# A nanobody against the helix and strand surface of a PqqD family protein

A phenylalanine on one helix forms the centre of this site on a PqqD family protein from Planctobacterium marinum. Aliphatic side chains surround it, with glutamates to one side and a tyrosine-bearing strand to the other. The binder is a 117-residue nanobody. All structures and outcomes described here come from computation, and none has been measured.

Target sequence: MGLVRQHNMENYNIALHSIVTHSGDHIASELDNEVVMMSIEQGEYYGLGRIGSAIWRLIAEPTKVEDVVSHLTGVYNVSFNQCQEETLAFIQHLNDKGLILICD

Starting nanobody sequence: EVQLVESGGGLVQTGGSLRLSCTASGSISSFSSMGWYRQVPGTQYELVAGIYVFNFLSYEDSVKGRFTISRDNAKNTLYLQMNSLKPEDTGMYYCAGKNRSTGRDSWGQGTQVTVSS

Backbone model:
Amino acid sequence: MGLVRQHNMENYNIALHSIVTHSGDHIASELDNEVVMMSIEQGEYYGLGRIGSAIWRLIAEPTKVEDVVSHLTGVYNVSFNQCQEETLAFIQHLNDKGLILICD
Amino acid sequence: EVQLVESGGGLVQTGGSLRLSCTASGSISSFSSMGWYRQVPGTQYELVAGIYVFNFLSYEDSVKGRFTISRDNAKNTLYLQMNSLKPEDTGMYYCAGKNRSTGRDSWGQGTQVTVSS
């Protein structure tokens, strides 16, 4: 069995078992403790917000999405189901923008 | 289906400002993402600004610092504040949202923005 590294595939759906990390195809810095990024390839500028910045920092190393959800529910007073749904949607959005890699 | 209706477009001179509004017929929280798109005649649609879950914001480079996307959930309205307008900003502006549960996109009918020199 070989490890298949997948990269910004538009048809790939992020799941709780997915392992993700930064793609490196961006310029990032912080403004008021929030991550801001520029993508030359996309011609876009991003502001990740408070929660998105926390997620971004968590996935600086390869991290399972399930563990991201567990961390957020442990830090924030939110329902588990809503946190799971929104975290999956957020990470899917990062993948769609080419900001992360999926490490099977 | 939640409908989206844009307003606030018009004719403005270079350097002027406009505020676009996009009012939803239902709860704006039903969208996992929303954005403003524009089309200049003879070109493809381009994303001008987007707002996503956790208030992840994106802006096309040419509008960064001049345009601000925001939303007011109580009014079910998405806004685009457009400052320091340039003739290059001329186009038809559309509000769109992706339904959280179905993944389907809803689009408004558009509002014209014309920036004269």

Residues are numbered sequentially along each chain, without an antibody numbering scheme. At the start, the binder's CDR2 surrounds that phenylalanine, the target's Phe90, and pairs with the neighbouring strand. Each variant is compared with the reference, the best design so far. Edits are always to the binder, and are carried forward only when a variant becomes the reference.

## The hydrophobic centre and neighbouring CDR1

Phe54Tyr/Ser58Asn, both in CDR2, comes out level with the starting design in the prediction. Like the phenylalanine, Tyr54 lies among the target's Ile51, Ile55, Glu86, Thr87 and Phe90, and it adds a hydrogen bond to Thr87. Asn58 keeps the serine's contact with the target's Tyr46. The pair seems tolerated, but the reference is unchanged.

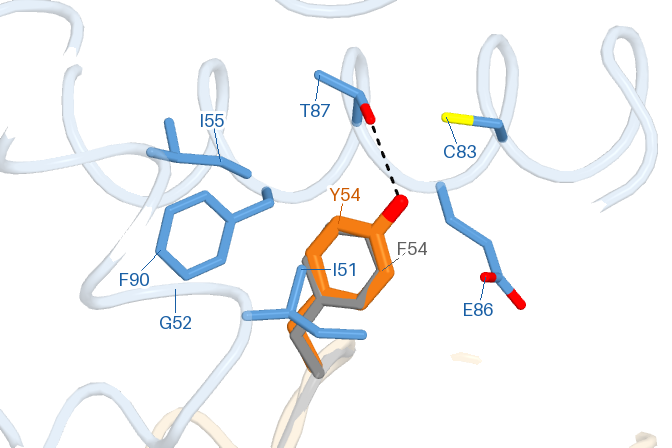
Phe54Tyr, with the old side chain in gray, the new one in orange, and target residues including Ile51, Thr87 and Phe90 in blue. The close-ups each come from a single predicted structure, whose polar contacts are dashed; the text counts only contacts that most of the models share.

Ser32Thr, in CDR1, comes out ahead and becomes the reference. Neither serine nor threonine holds a steady contact with the target in this comparison, so contacts do not explain the predicted gain. The branched side chain may help shape the loop.

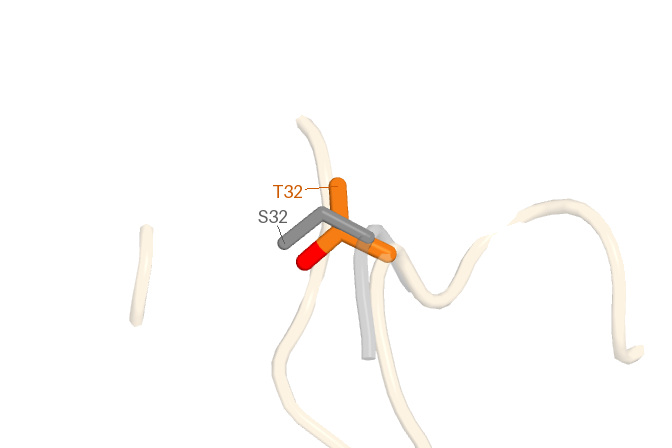
Ser32Thr, with no target residue near enough to be drawn.

Phe56Met, in CDR2, also moves ahead in the prediction and is carried forward. Methionine keeps the ring's contacts with the target's Tyr46, Leu48, Phe90 and Leu94, but leaves His93. A flexible, unbranched chain may fit this hydrophobic pocket more easily. Meanwhile the binder's Arg100, already paired with the target's Glu86, gains a salt bridge to Glu85.

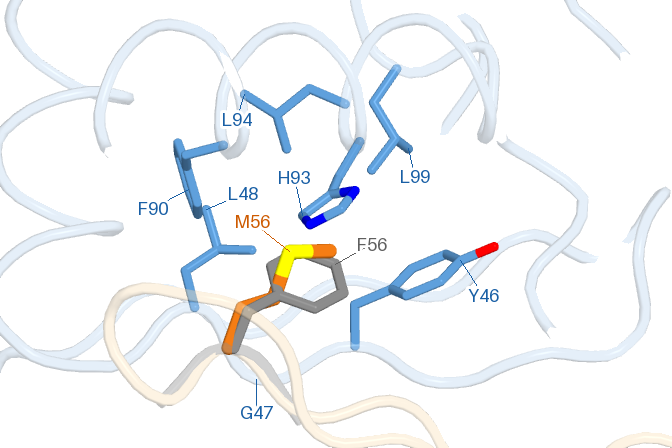
Phe56Met among the target's Tyr46, Leu48, Phe90 and Leu94.

## The helix face and the target's N-terminus

With Arg100Tyr, in CDR3, the design falls far behind in the prediction. Tyrosine rests against the target's Ala89 and gives up the salt bridges to Glu85 and Glu86, probably a poor exchange beside an acidic patch. A new hydrogen bond from the binder's Asp61 to the target's Tyr45 does not compensate.

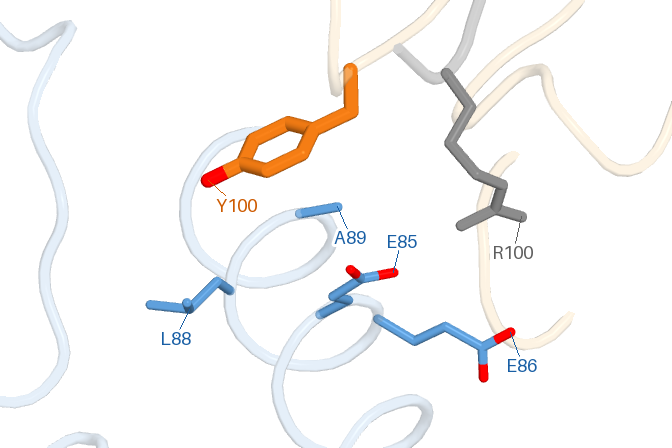
Arg100Tyr beside the target's Glu85, Glu86 and Ala89.

Tyr52Lys, in CDR2, comes out far behind as well. The tyrosine lies against the target's His93 and Lys97, whereas the lysine variant cannot be placed reliably on the target. Losing the ring and bringing a positive charge near Lys97 may both contribute.

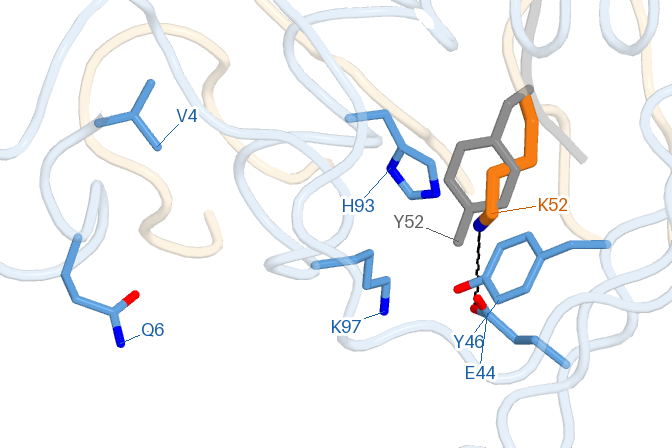
Tyr52Lys near the target's His93 and Lys97.

The prediction puts Asp105Met, in CDR3, behind the reference. Aspartate only grazes the target's Met1, and methionine finds no lasting partner. Elsewhere, the binder's Met56 reaches the target's His93, while Arg100 lies less snugly against Glu85. These shifts explain little, though the lost negative charge may matter.

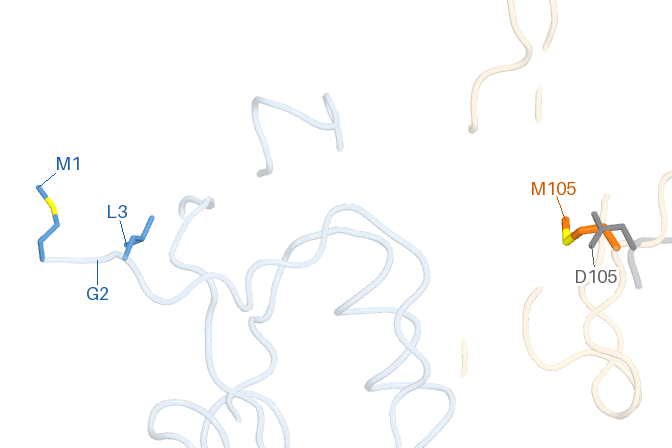
Asp105Met near the target's Met1, Gly2 and Leu3.

Val53Tyr, in CDR2, trails by a wide margin in the prediction. Valine sits against the target's Ala89 and Phe90, but with tyrosine the modelled binding mode becomes uncertain. There is probably too little room for a ring so close to the helix.

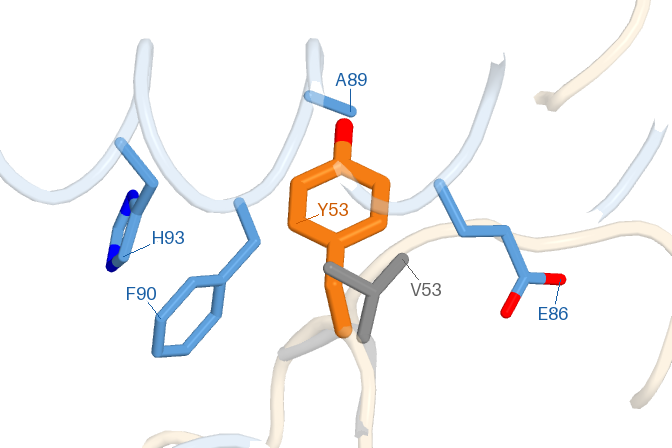
Val53Tyr facing the target's Ala89 and Phe90.

## The strand edge and the polar rim

Ser58Lys, in CDR2, lands far behind in the prediction. The serine touches the target's Tyr46 and sits between the binder's Leu57 and Tyr59, whose backbones hydrogen-bond to the target's Gly47 and Tyr45. Lysine yields no dependable complex, perhaps because a long, charged chain disturbs this pairing.

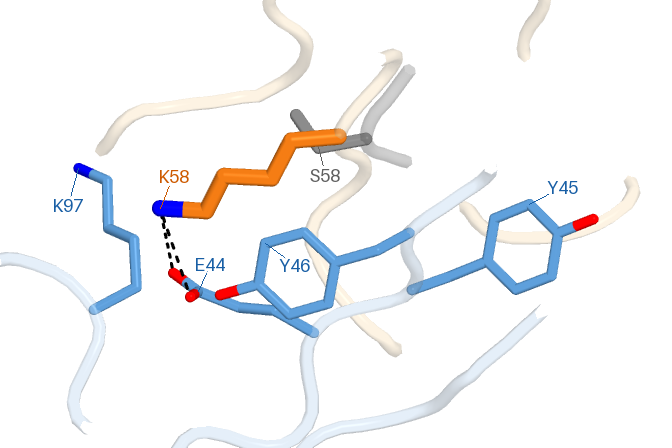
Ser58Lys beside the target's Glu44, Tyr45, Tyr46 and Lys97.

Tyr52Leu/Arg100Lys, spanning CDR2 and CDR3, comes out well behind. Leu52 touches the target's Phe90 and His93 but no longer Lys97, and Lys100 keeps the salt bridge to Glu86 but loses Glu85. The binder's Val53 also shifts from the target's Ala89 toward Glu86. Either edit could account for the large predicted loss.

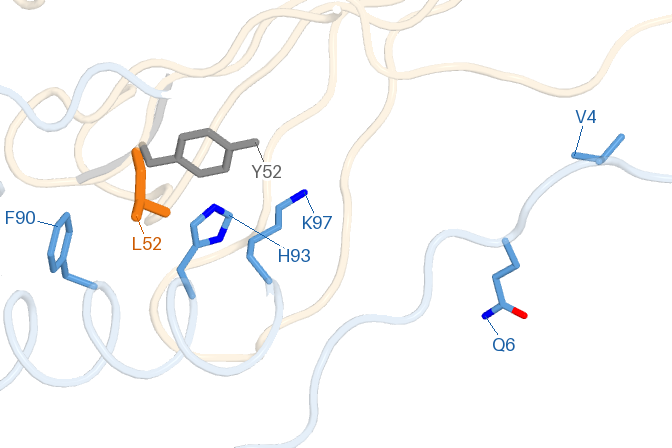
Tyr52Leu near the target's Phe90, His93 and Lys97.

Lys98Arg, in CDR3, makes no clear difference to the prediction and is not kept. The lysine has no steady partner at this stage, and arginine merely brushes the target's Asp96. The charges are complementary, but the encounter seems too glancing to matter.

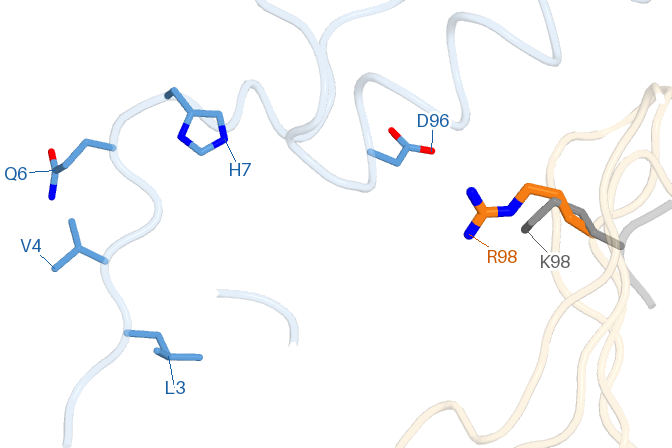
Lys98Arg near the target's Asp96, Leu3 and Val4.

Tyr52Phe leaves the design far behind in the prediction. The ring still meets the target's His93 but loses Lys97. New contacts elsewhere, including a hydrogen bond from the binder's Ser58 to the target's Glu44, do not make up for it. Since only the hydroxyl is removed, the position appears to need that group as well as the ring.

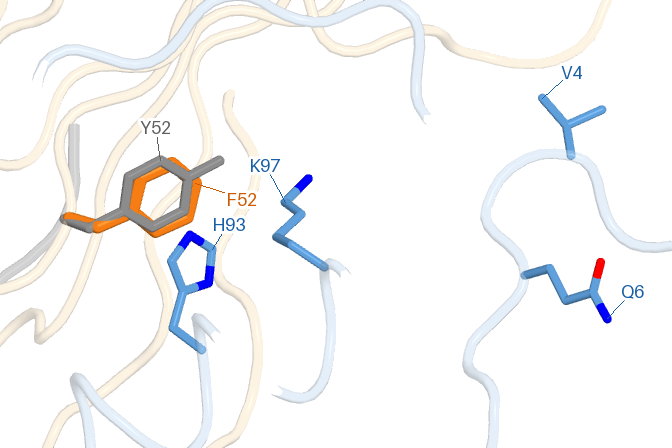
Tyr52Phe beside the target's His93 and Lys97.

## CDR2 along the pocket and strand

Met56Ile comes out far behind. Isoleucine keeps the target's Leu48 and Phe90 and reaches Gly52, but loses Tyr46 and Leu94. In the modelled complex, the binder's Phe54 also leaves the target's Phe90, and Val53 trades Ala89 for Glu86. A shorter, β-branched chain apparently cannot span the pocket as methionine or phenylalanine does.

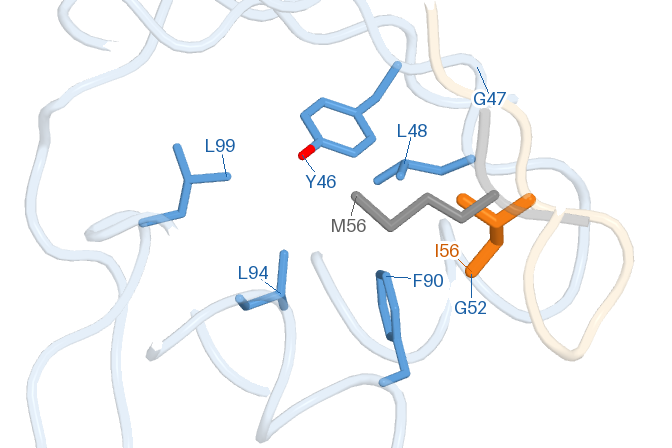
Met56Ile among the target's Tyr46, Leu48, Gly52, Phe90 and Leu94.

For Leu57Ile/Ser58Asp, the prediction drops far below the reference. The original pair supplies a backbone hydrogen bond to the target's Gly47 and a contact with Tyr46, while the variant has no reliable placement. Branching at 57 or charge at 58 might upset the strand pairing, but the effects cannot be separated.

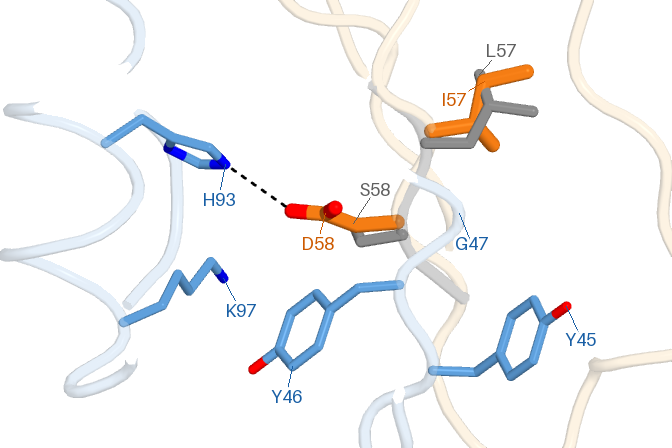
Leu57Ile/Ser58Asp along the target's Tyr45, Tyr46 and Gly47.

Ser58Tyr, too, finishes far behind in the prediction. Serine's modest contact with the target's Tyr46 gives way to a complex too uncertain to read. Together with the lysine and asparagine variants, this suggests that the position accommodates small, neutral side chains.

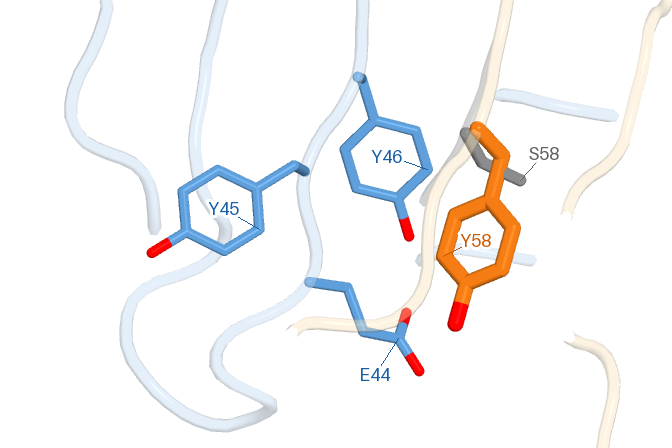
Ser58Tyr next to the target's Glu44, Tyr45 and Tyr46.

Phe54Met puts the design a long way behind. Phenylalanine fills the space among the target's Ile51, Ile55, Glu86, Thr87 and Phe90, and without it the prediction offers no trustworthy arrangement. Because tyrosine was tolerated, this pocket probably needs a flat, rigid ring, even though methionine suits position 56.

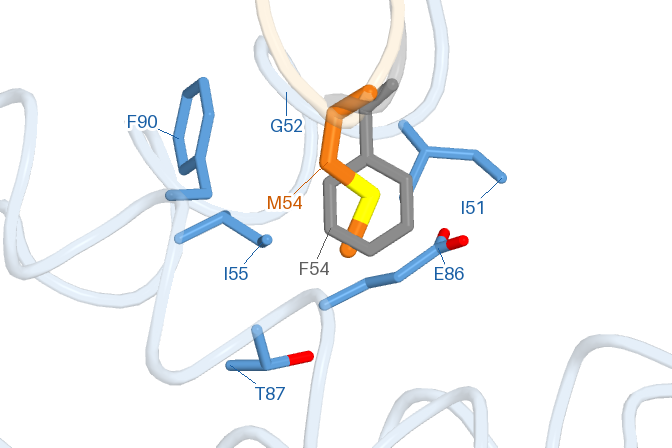
Phe54Met among the target's Ile51, Ile55, Thr87 and Phe90.

## CDR1 and CDR3 at the periphery

Asp105Trp falls far behind in the prediction. Aspartate has only a faint contact with the target's Met1, yet tryptophan leaves the whole binding mode in doubt. The lost contact hardly explains this. As with methionine, a hydrophobic side chain may be ill suited to this edge.

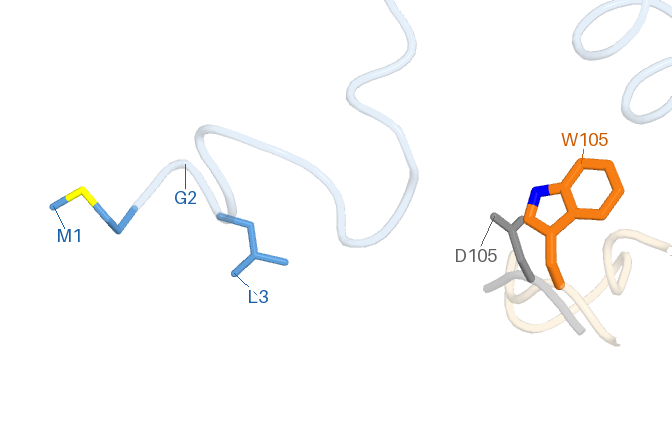
Asp105Trp near the target's Met1, Gly2 and Leu3.

Thr32Glu comes out about even, and the reference stays. Threonine skims the target's His93, whereas glutamate lies against Ala89. The binder's Val53 and Met56 gain contacts with the target's Glu86 and His93 respectively, while Arg100 loses its salt bridges. The changes may offset one another, and they show that the prediction can hold up without those bridges.

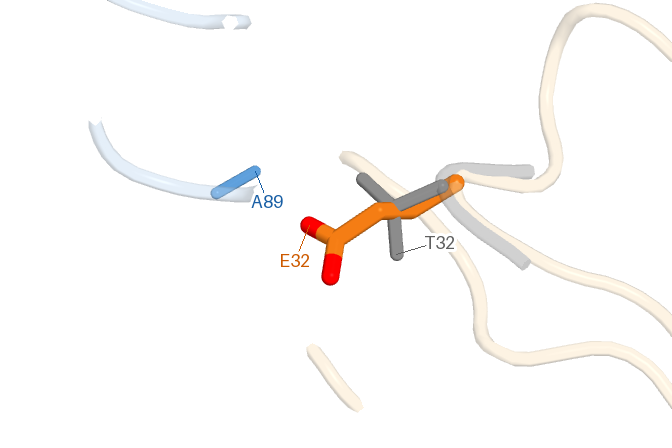
Thr32Glu beside the target's Ala89.

Arg100Ile comes out far behind in the prediction. Where arginine pairs with the target's Glu85 and Glu86, isoleucine makes no sustained contact. A short, nonpolar chain offers carboxylates little, although the Thr32Glu result suggests that lost salt bridges are not the whole explanation.

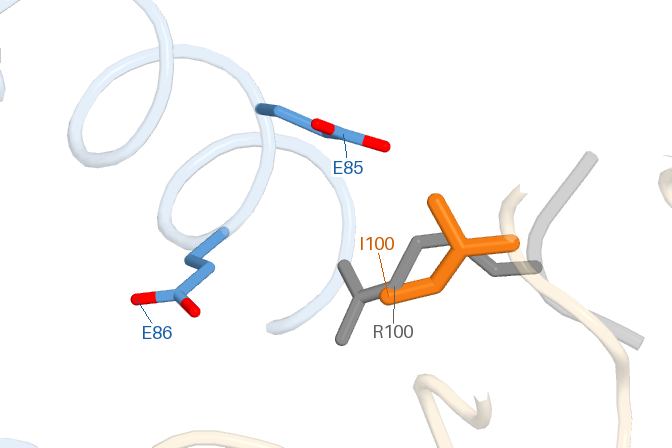
Arg100Ile near the target's Glu85 and Glu86.

Ser33Ala/Asp105Glu, in CDR1 and CDR3, comes out ahead in the prediction and becomes the reference. Ala33 just reaches the target's His93, as serine did, and Glu105 keeps the negative charge while its light contact moves from the target's Met1 to Leu3. Such marginal contacts do not explain the gain, and neither edit can be credited alone.

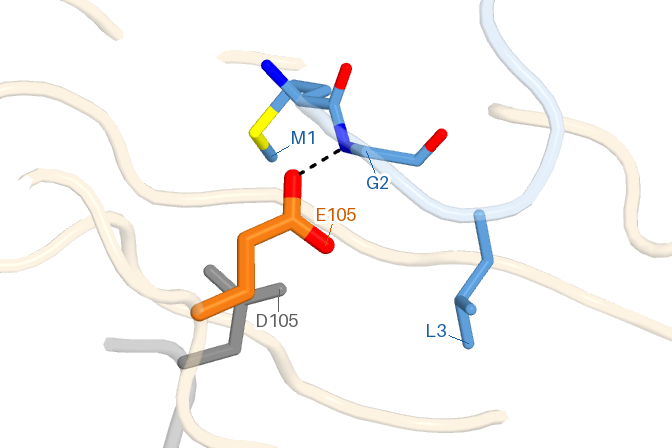
Asp105Glu near the target's Met1, Gly2 and Leu3.

## The interface as a whole

The best design carries Ser32Thr/Ser33Ala/Phe56Met/Asp105Glu. It comes out far ahead of the start, with a confidently predicted interface.

Final nanobody sequence: EVQLVESGGGLVQTGGSLRLSCTASGSISSFTAMGWYRQVPGTQYELVAGIYVFNMLSYEDSVKGRFTISRDNAKNTLYLQMNSLKPEDTGMYYCAGKNRSTGRESWGQGTQVTVSS

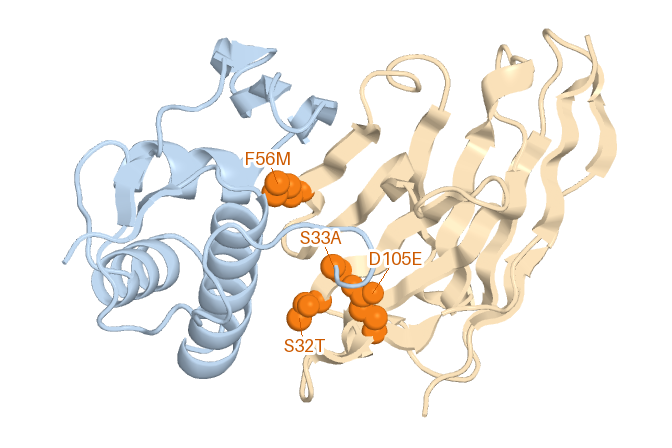
The final complex, with the target in pale blue, the binder in pale orange, and side chains that differ from the start as orange spheres.

In this model, the binder's Thr32 touches the target's Ala89 and makes a backbone hydrogen bond with His93. The binder's Tyr52 hydrogen-bonds to the target's Lys97, consistent with a role for its hydroxyl. The binder's Lys98 and Arg100 form salt bridges with the target's Asp96 and Glu85, respectively.

The predictions favor a binder whose CDR2 closely fits the surface around the target's Phe90. That means an aromatic ring at binder position 54, a compact valine at 53, a flexible methionine at 56, and tyrosine at 52 facing the target's His93 and Lys97. They also favor backbone pairing through binder positions 57 and 59, with a small, neutral residue between them. At the rim, they prefer arginine at 100 and an acidic side chain at 105.

The changes they disfavor are added bulk at 53, bulk or charge at 58, β-branching at 56, loss of the ring at 54 or the hydroxyl at 52, and hydrophobic replacements at 100 or 105.